# Substitutions in a minibinder against a copper(I)-binding protein

A methionine on a strand of the Sphingomonadaceae copper(I)-binding protein met the starting 70-residue minibinder in two ways: its backbone paired with the binder's strand, and it lay against the binder's second helix.

Target: MRFPITAAIASIALFACSSAEEAAPLETVENAWVRLPAVDGRPAAAYFMLNGGEAGDTLLAVDSERVATIELHETTMEDGVMRMRPIMSADVPAGETVAFEPGGRHAMLFGIDPEITPGTSVSLNFRFDSGRDVSVDAVTIAAGGDAPFEAAQPE

Starting binder: QEYEEFEFDFKKSKELFKKEGFEDQLEMFAPFMYSAYRELKEKGEEPSEEEEEEIQEELYKEFIEALKKQ

Backbone model:
Amino acid sequence: MRFPITAAIASIALFACSSAEEAAPLETVENAWVRLPAVDGRPAAAYFMLNGGEAGDTLLAVDSERVATIELHETTMEDGVMRMRPIMSADVPAGETVAFEPGGRHAMLFGIDPEITPGTSVSLNFRFDSGRDVSVDAVTIAAGGDAPFEAAQPE
Amino acid sequence: QEYEEFEFDFKKSKELFKKEGFEDQLEMFAPFMYSAYRELKEKGEEPSEEEEEEIQEELYKEFIEALKKQ
Repeated sequence: MRFPITAAIASIALFACSSAEEAAPLETVENAWVRLPAVDGRPAAAYFMLNGGEAGDTLLAVDSERVATIELHETTMEDGVMRMRPIMSADVPAGETVAFEPGGRHAMLFGIDPEITPGTSVSLNFRFDSGRDVSVDAVTIAAGGDAPFEAAQPE
Repeated sequence: QEYEEFEFDFKKSKELFKKEGFEDQLEMFAPFMYSAYRELKEKGEEPSEEEEEEIQEELYKEFIEALKKQ
């Protein structure tokens, strides 16, 4: 009598588990921050990351109770000449992240509350074409301060 | 058609900001300049080319002095 029962079925790895929790969805707006004006009465600039999620969206406006007027702008540089122009909206394609970062697109904050001090937060409300409204607290820095988040670019 | 596009010669400003040790803050100079020029346009007076250089130098000095006070 012989009993070699070594039929190891190694086919299990393909159905081993989806027991890992799915990662939380990205926030629609991440890493929001504001560089306060160097000169009183001049605009601040806001920067942030927009995540398009499953469907994508279009940013139409940014508002704040601490700011009189917010305009979306983009900057381009060609042959050492910088051009700034207002933009009416910013598209965020599905599954993509769009950066508003120094030297690129930004929100210009006209009439920011002068009592805001560096290191405090300012609430920004993001209004999208889908009808979503997203509010985040943006970190504020002094005009001469370091950006609080690393750029997505190579080190 | 045109939403008040602003053009700015960035080469000179880059060198000047580097000399003052504020190279990382150069990108805020453009919004500062934009708002100053927009204010002039709203008053009904756009500067000539010669006036632009003088105004830019005055705005540069104002901006740098403000950064130094930070």

All structures and changes in binding were computed predictions, and none was measured. Each design was made from the best design so far, and substitutions were carried forward only where stated. Substitutions always refer to the binder.

## p.Phe8Met + p.Ala66Arg

Strand residue Phe8 paired with the backbone of target Met82, and Ala66 in helix 3 rested on target Ala38 and Val39. This design was expected to be a weaker binder than the start. Met8 paired with target Met84 instead, suggesting a slipped strand, while Arg66 hardly reached alanine's partners. Either change could have been responsible.

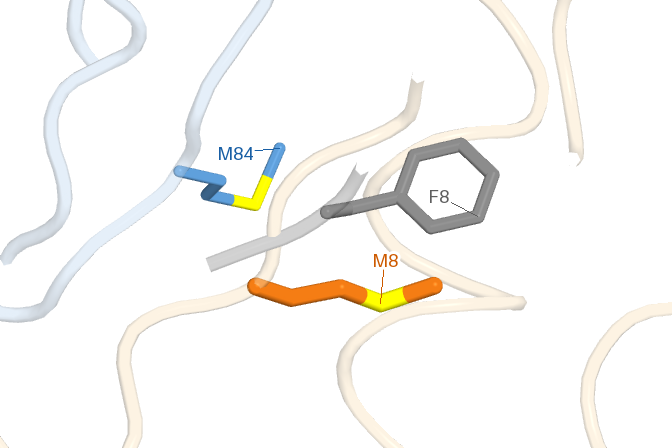
p.Phe8Met near target Met84, with the old binder laid onto the new pose (old side chain gray, new one orange, target residues blue). Dashes in these pictures mark polar contacts in a single prediction; a bond that most other predictions lack is treated as absent in the text.

## p.Glu4Gln + p.Phe6Val

Loop residue Glu4 grazed target Met84 and Pro86, and strand residue Phe6 shared a backbone hydrogen bond with that methionine. A weaker binder was expected. Val6 kept the bond, but binder Met28 left target Ala45. The contacts offered no clear cause.

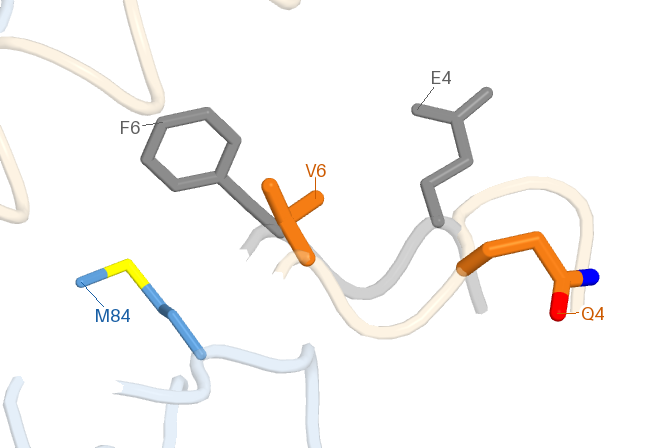
p.Glu4Gln + p.Phe6Val beside target Met84.

## p.Phe8Val + p.Tyr34Arg

Phe8 paired with target Met82, while Tyr34 in helix 2 lay against target His73, Met84 and Met108. The result was expected to be a weaker binder. Val8 preserved the pairing, but Arg34 missed Met108. A flexible, charged side chain may have covered this methionine-rich surface less well than a ring.

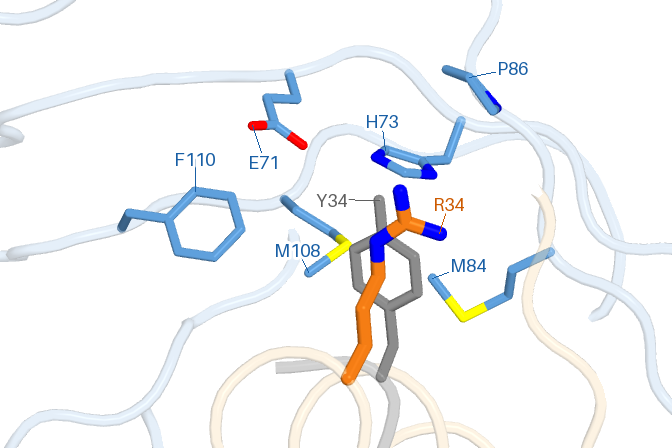
p.Tyr34Arg among target residues including His73, Met84 and Met108.

## p.Tyr3Phe + p.Phe10Glu

In the loops flanking the binder's strand, Tyr3 touched target Pro86, and Phe10 touched target Met77 and Met82 and paired with Gly80. Together the substitutions were expected to give a weaker binder. Phe3 had no lasting contact. Glu10 kept its partners, but a carboxylate probably suited the nonpolar methionines poorly.

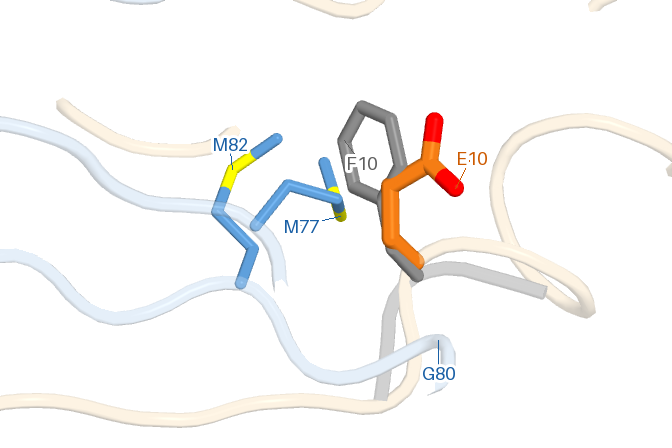
p.Phe10Glu with target Met77, Gly80 and Met82.

## p.Glu27Gln + p.Pro31Ile

In helix 2, Glu27 leaned on target Pro102, and Pro31 on target Met84 and Met108. This design was expected to be a far stronger binder and became the best design so far.

Gln27 added hydrogen bonds to target Thr75 and His106, while Ile31 kept both methionines and also reached target Pro43 and His106. An amide can donate hydrogen bonds that a carboxylate cannot, and isoleucine offers more nonpolar surface than proline while restoring a backbone NH to the helix. Both may have helped.

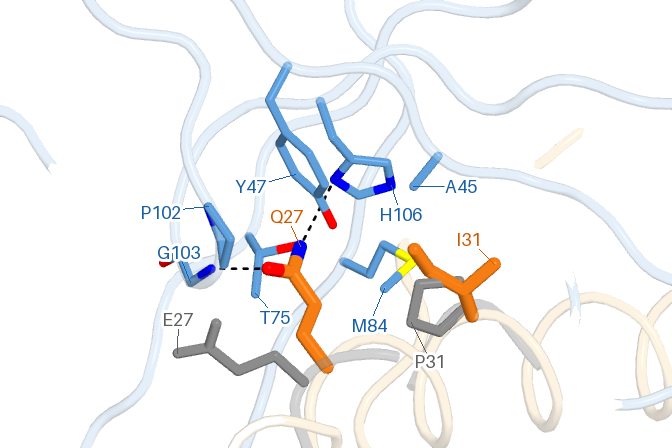
p.Glu27Gln + p.Pro31Ile among target residues including Thr75, Met84, Pro102 and His106.

## p.Phe6His + p.Asp9Val

On the strand, Phe6 paired with target Met84, and Asp9 skimmed target Gly80 and Val81. The expectation was a weaker binder. Val9 reached target Arg83, but His6 lost the pairing and binder Phe10 lost its backbone bond to target Gly80, suggesting a loosened strand.

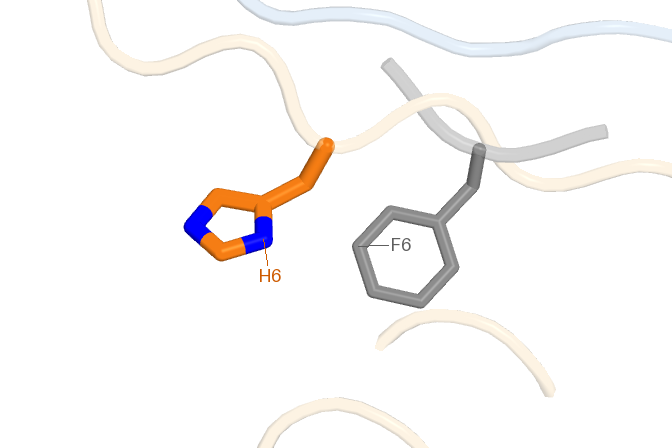
p.Phe6His, with the old binder laid onto the new pose and no target residue near enough to show.

## p.Glu7Leu + p.Leu67Ala

Strand residue Glu7 formed a salt bridge with target Arg83, and Leu67 in helix 3 covered target Ala38 and Ala143. A far weaker binder was expected. Leu7 touched target Val81 and Arg83, whose salt bridge passed to binder Glu5, and Ala67 only brushed Ala38. Lost charge at one site or lost bulk at the other could explain the drop.

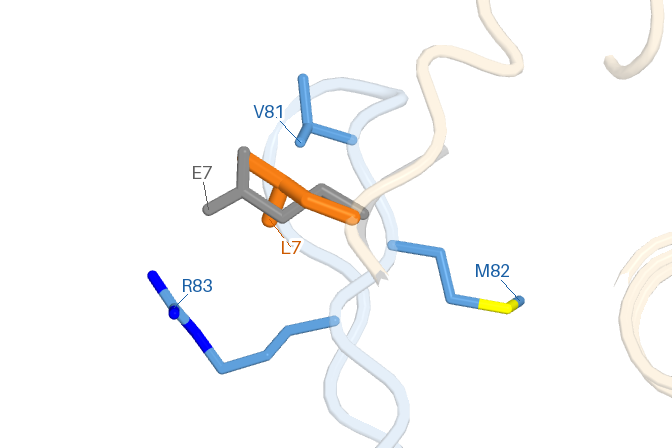
p.Glu7Leu alongside target Val81, Met82 and Arg83.

## p.Tyr3Ile + p.Phe32Asp

Tyr3 now only grazed target Pro86, while Phe32 in helix 2 lay on target Val39 and Arg42. This was expected to be a comparable binder and was not kept. Ile3 settled on Pro86. Asp32 gave up Val39 but formed a salt bridge with Arg42, which also gained binder Glu62 and lost binder Ser35 and Glu39. These exchanges may have cancelled out.

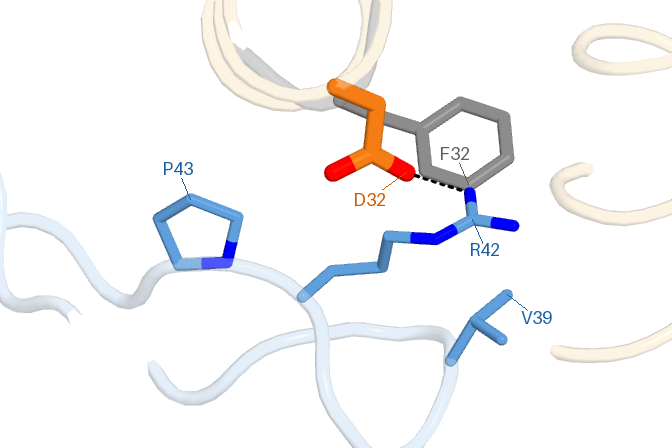
p.Phe32Asp facing target Val39, Arg42 and Pro43.

## p.Glu4Trp + p.Phe63Tyr

Glu4 brushed target Met84 and Pro86, and Phe63 in helix 3 touched target Ala38. Expected binding was about the same, and neither substitution was kept. Trp4 stayed peripheral and Tyr63 retained Ala38, so the added ring and hydroxyl apparently found little to do.

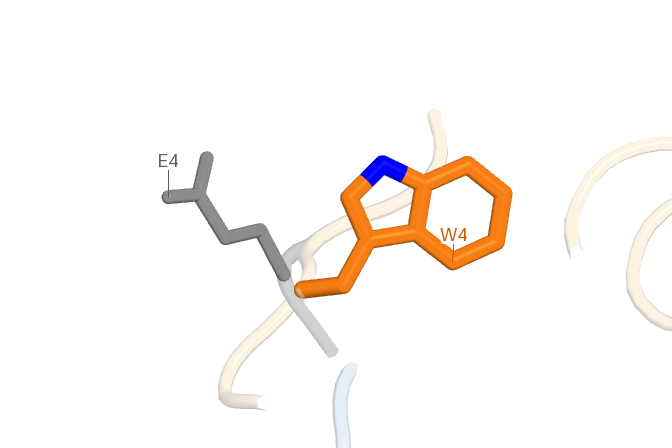
p.Glu4Trp, with no target residue near enough to show.

## p.Ala66Ile + p.Gln70Glu

Ala66 sat against target Ala38, and terminal Gln70 hydrogen-bonded to the backbone of target Ala143 and Gly144. The pair was expected to make a weaker binder. Ile66 added target Val39, but binder Leu67 lost Ala38, and Glu70 held only Gly144. Crowding of the leucine or loss of the amide may have been the cost.

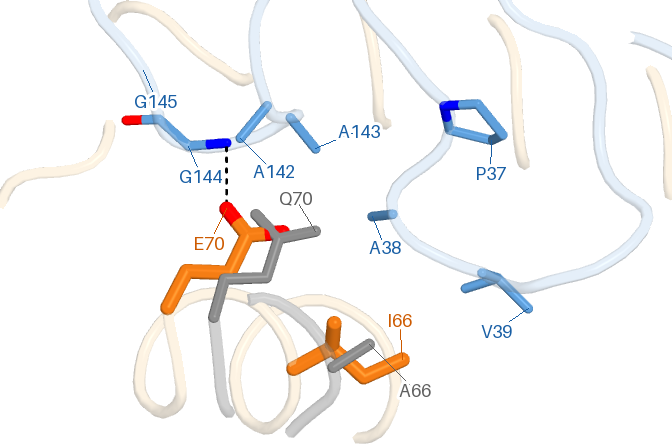
p.Ala66Ile + p.Gln70Glu near target residues including Ala38, Val39, Ala143 and Gly144.

## p.Phe8Leu + p.Leu67Asp

Phe8 paired with target Met82, and Leu67 spanned target Ala38 and Ala143. This design was expected to be a far weaker binder. Leu8 kept the pairing, whereas Asp67 scarcely met either alanine. Both designs lacking Leu67 fell sharply, suggesting a need for nonpolar bulk there, though neither isolated it.

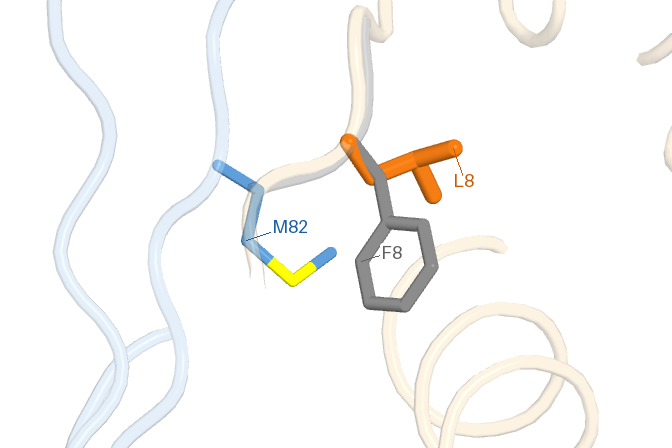
p.Phe8Leu next to target Met82.

## p.Phe6Leu + p.Glu52Arg

Phe6 paired with target Met84, while Glu52 in helix 3 had no persistent target contact. A stronger binder was expected, and both substitutions were carried forward. Leu6 kept the pairing, and Arg52 likewise found no steady partner. Binder Lys11 gained a backbone bond with target Gly80, and binder Gln27 settled against target Thr75. The binder may have seated better, but neither substitution could be credited alone.

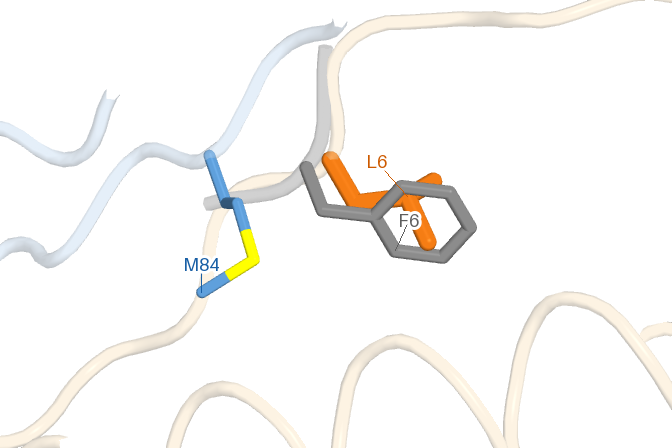
p.Phe6Leu next to target Met84.

## p.Tyr34Gln + p.Gln70Ile

Tyr34 covered target His73, Met84 and Met108, and Gln70 bonded to the backbone of target Ala143 and Gly144. The result was expected to be a far weaker binder. Gln34 retained only Met108, Ile70 had no stable contact, and binder Ile31 lost Met84. Removing the broad ring, the terminal amide or both probably accounted for this.

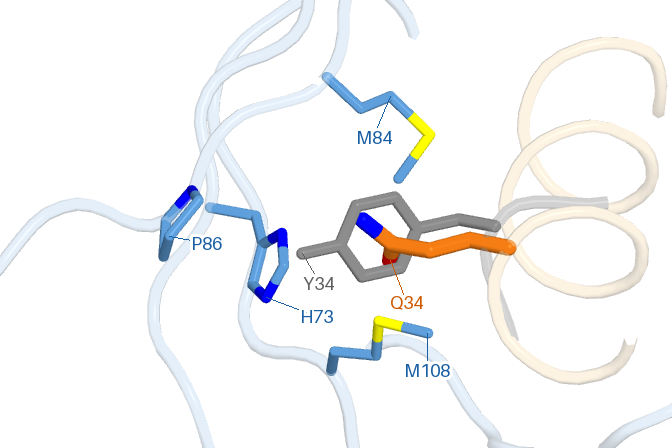
p.Tyr34Gln with target His73, Met84, Pro86 and Met108.

## p.Glu7Asp + p.Lys11Leu

Glu7 lay along target Val81 and Arg83, its salt-bridge partner, and Lys11 in helix 1 paired with target Gly80. These substitutions were expected to yield a weaker binder. The shorter Asp7 kept the bridge but no longer lay along Arg83, and Leu11 touched Gly80 without the backbone bond. Preserving the salt bridge was apparently not enough.

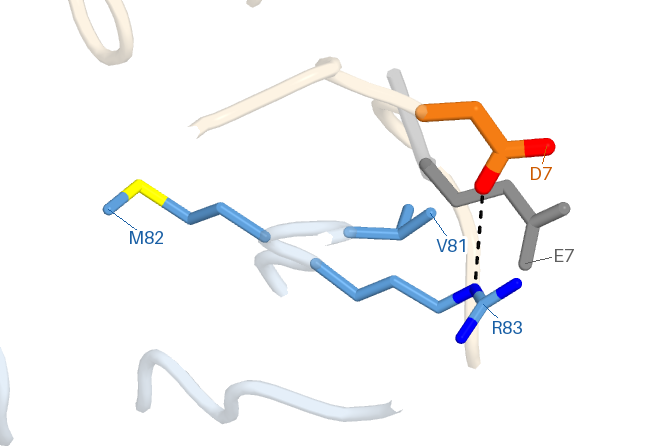
p.Glu7Asp alongside target Val81, Met82 and Arg83.

## p.Glu4Phe + p.Phe8Met

Glu4 skimmed target Met84, Arg85 and Pro86, while Phe8 both paired with and rested on target Met82. Expected to be a stronger binder, this became the best design so far. Phe4 remained peripheral, Met8 kept the pairing, and binder Leu6 gained contact with Met82.

The contacts did not clearly explain the gain. Met8 had switched partners in the earlier design with Arg66, so its effect probably depended on the rest of the binder.

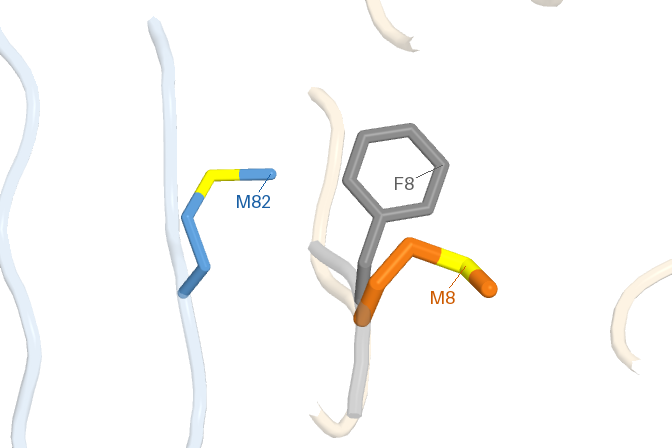
p.Phe8Met next to target Met82.

## p.Leu26Tyr + p.Ile31Thr

In helix 2, Leu26 grazed target Met77, and Ile31 nestled among target Pro43, Met84, His106 and Met108. A weaker binder was expected. Tyr26 stayed marginal, Thr31 kept only Met108, and binder Gln27 lost target Thr75. The smaller, polar threonine likely underfilled the site.

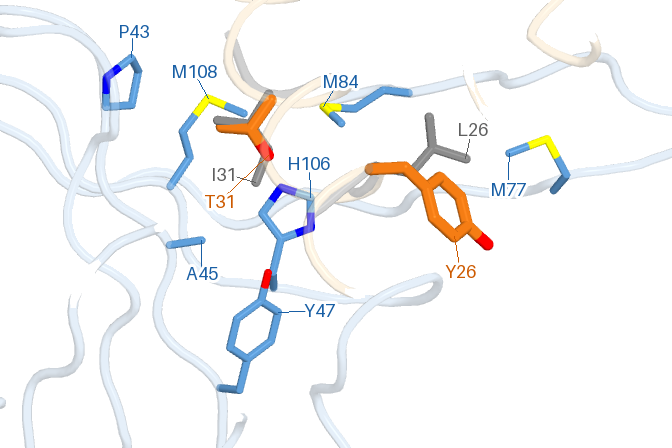
p.Leu26Tyr + p.Ile31Thr among target residues including Pro43, Met77, Met84, His106 and Met108.

## p.Glu5Ile + p.Phe32Ile

Loop residue Glu5 touched target Arg85, and Phe32 covered target Val39 and Arg42. The design was expected to be a similar binder and was set aside. Ile5 added target Arg83, while Ile32 only brushed Arg42, which lost its salt bridge to binder Glu39. Gains elsewhere, including a hydrogen bond between binder Tyr34 and target His73, may have compensated.

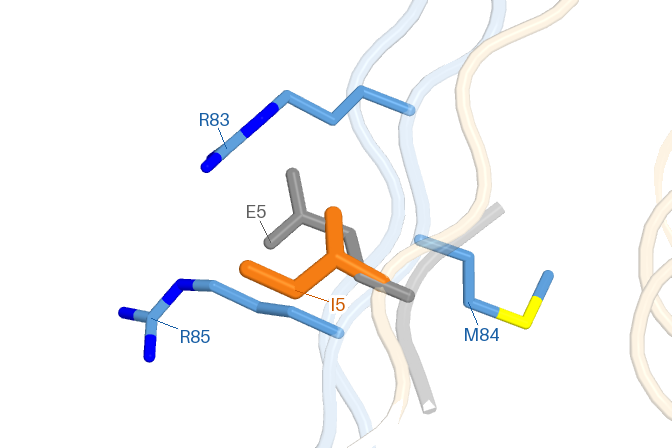
p.Glu5Ile alongside target Arg83, Met84 and Arg85.

## p.Ala30Leu + p.Ala36Tyr

In helix 2, Ala30 touched target Met82, and Ala36 just reached target Arg42. No real change in binding was expected, and the pair was not kept. Leu30 retained Met82 and Tyr36 lay against Arg42, but binder Lys11 lost hydrogen bonds to target Asp79 and Gly80, perhaps offsetting the added contact.

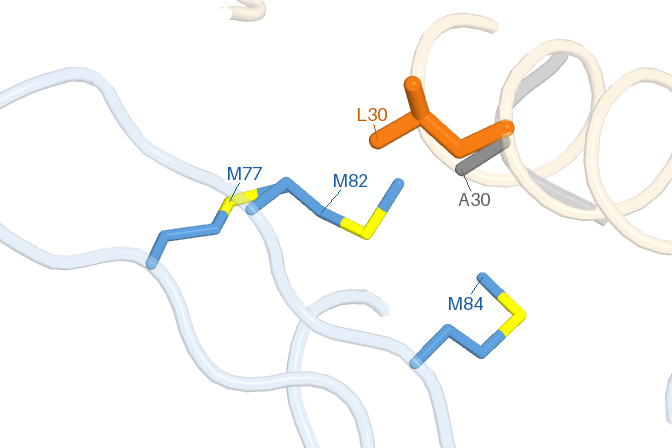
p.Ala30Leu with target Met77, Met82 and Met84.

## The final design

The overall best carried p.Glu4Phe + p.Phe6Leu + p.Phe8Met + p.Glu27Gln + p.Pro31Ile + p.Glu52Arg. It was expected to be a far stronger binder than the start, and its interface was predicted with confidence.

Final binder: QEYFELEMDFKKSKELFKKEGFEDQLQMFAIFMYSAYRELKEKGEEPSEEEREEIQEELYKEFIEALKKQ

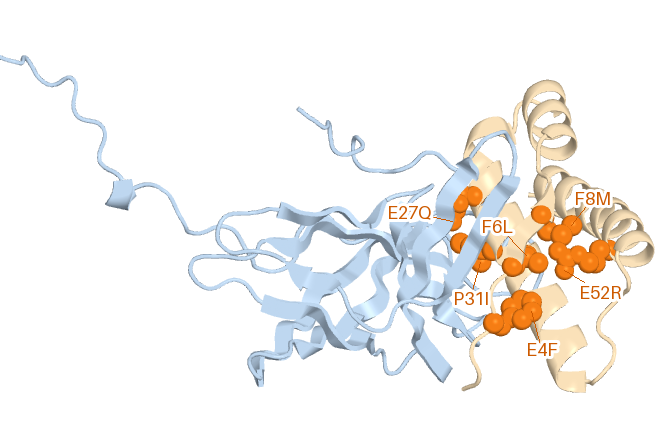
The final complex, with the target pale blue, the binder pale orange and the substituted side chains as orange spheres.

## What the predictions favored

Because substitutions came in pairs, preferences at single positions remained inferences. In binder helix 2, the predictions favored a sizeable nonpolar residue at 31 and an aromatic ring at 34, both against target Met84 and Met108, with an amide at 27 to hydrogen-bond to target Thr75. In helix 3, they favored Leu67 across target Ala38 and Ala143, flanked by a small residue at 66 and by terminal Gln70, which bonded to the target backbone.

They also favored unbroken backbone pairing of binder positions 6, 8 and 10 with target Met84, Met82 and Gly80. The final side chains there were nonpolar leucine, methionine and phenylalanine, with binder Glu7 long enough both to lie along target Arg83 and to match its charge. Binder positions 4, 32 and 63 were among the more tolerant.

The changes to avoid were those accompanying weaker predicted binding: shifting or loosening the strand, placing charge against the target's methionines, shrinking Ile31 to a polar residue, and above all giving up the ring of Tyr34 or the nonpolar bulk of Leu67.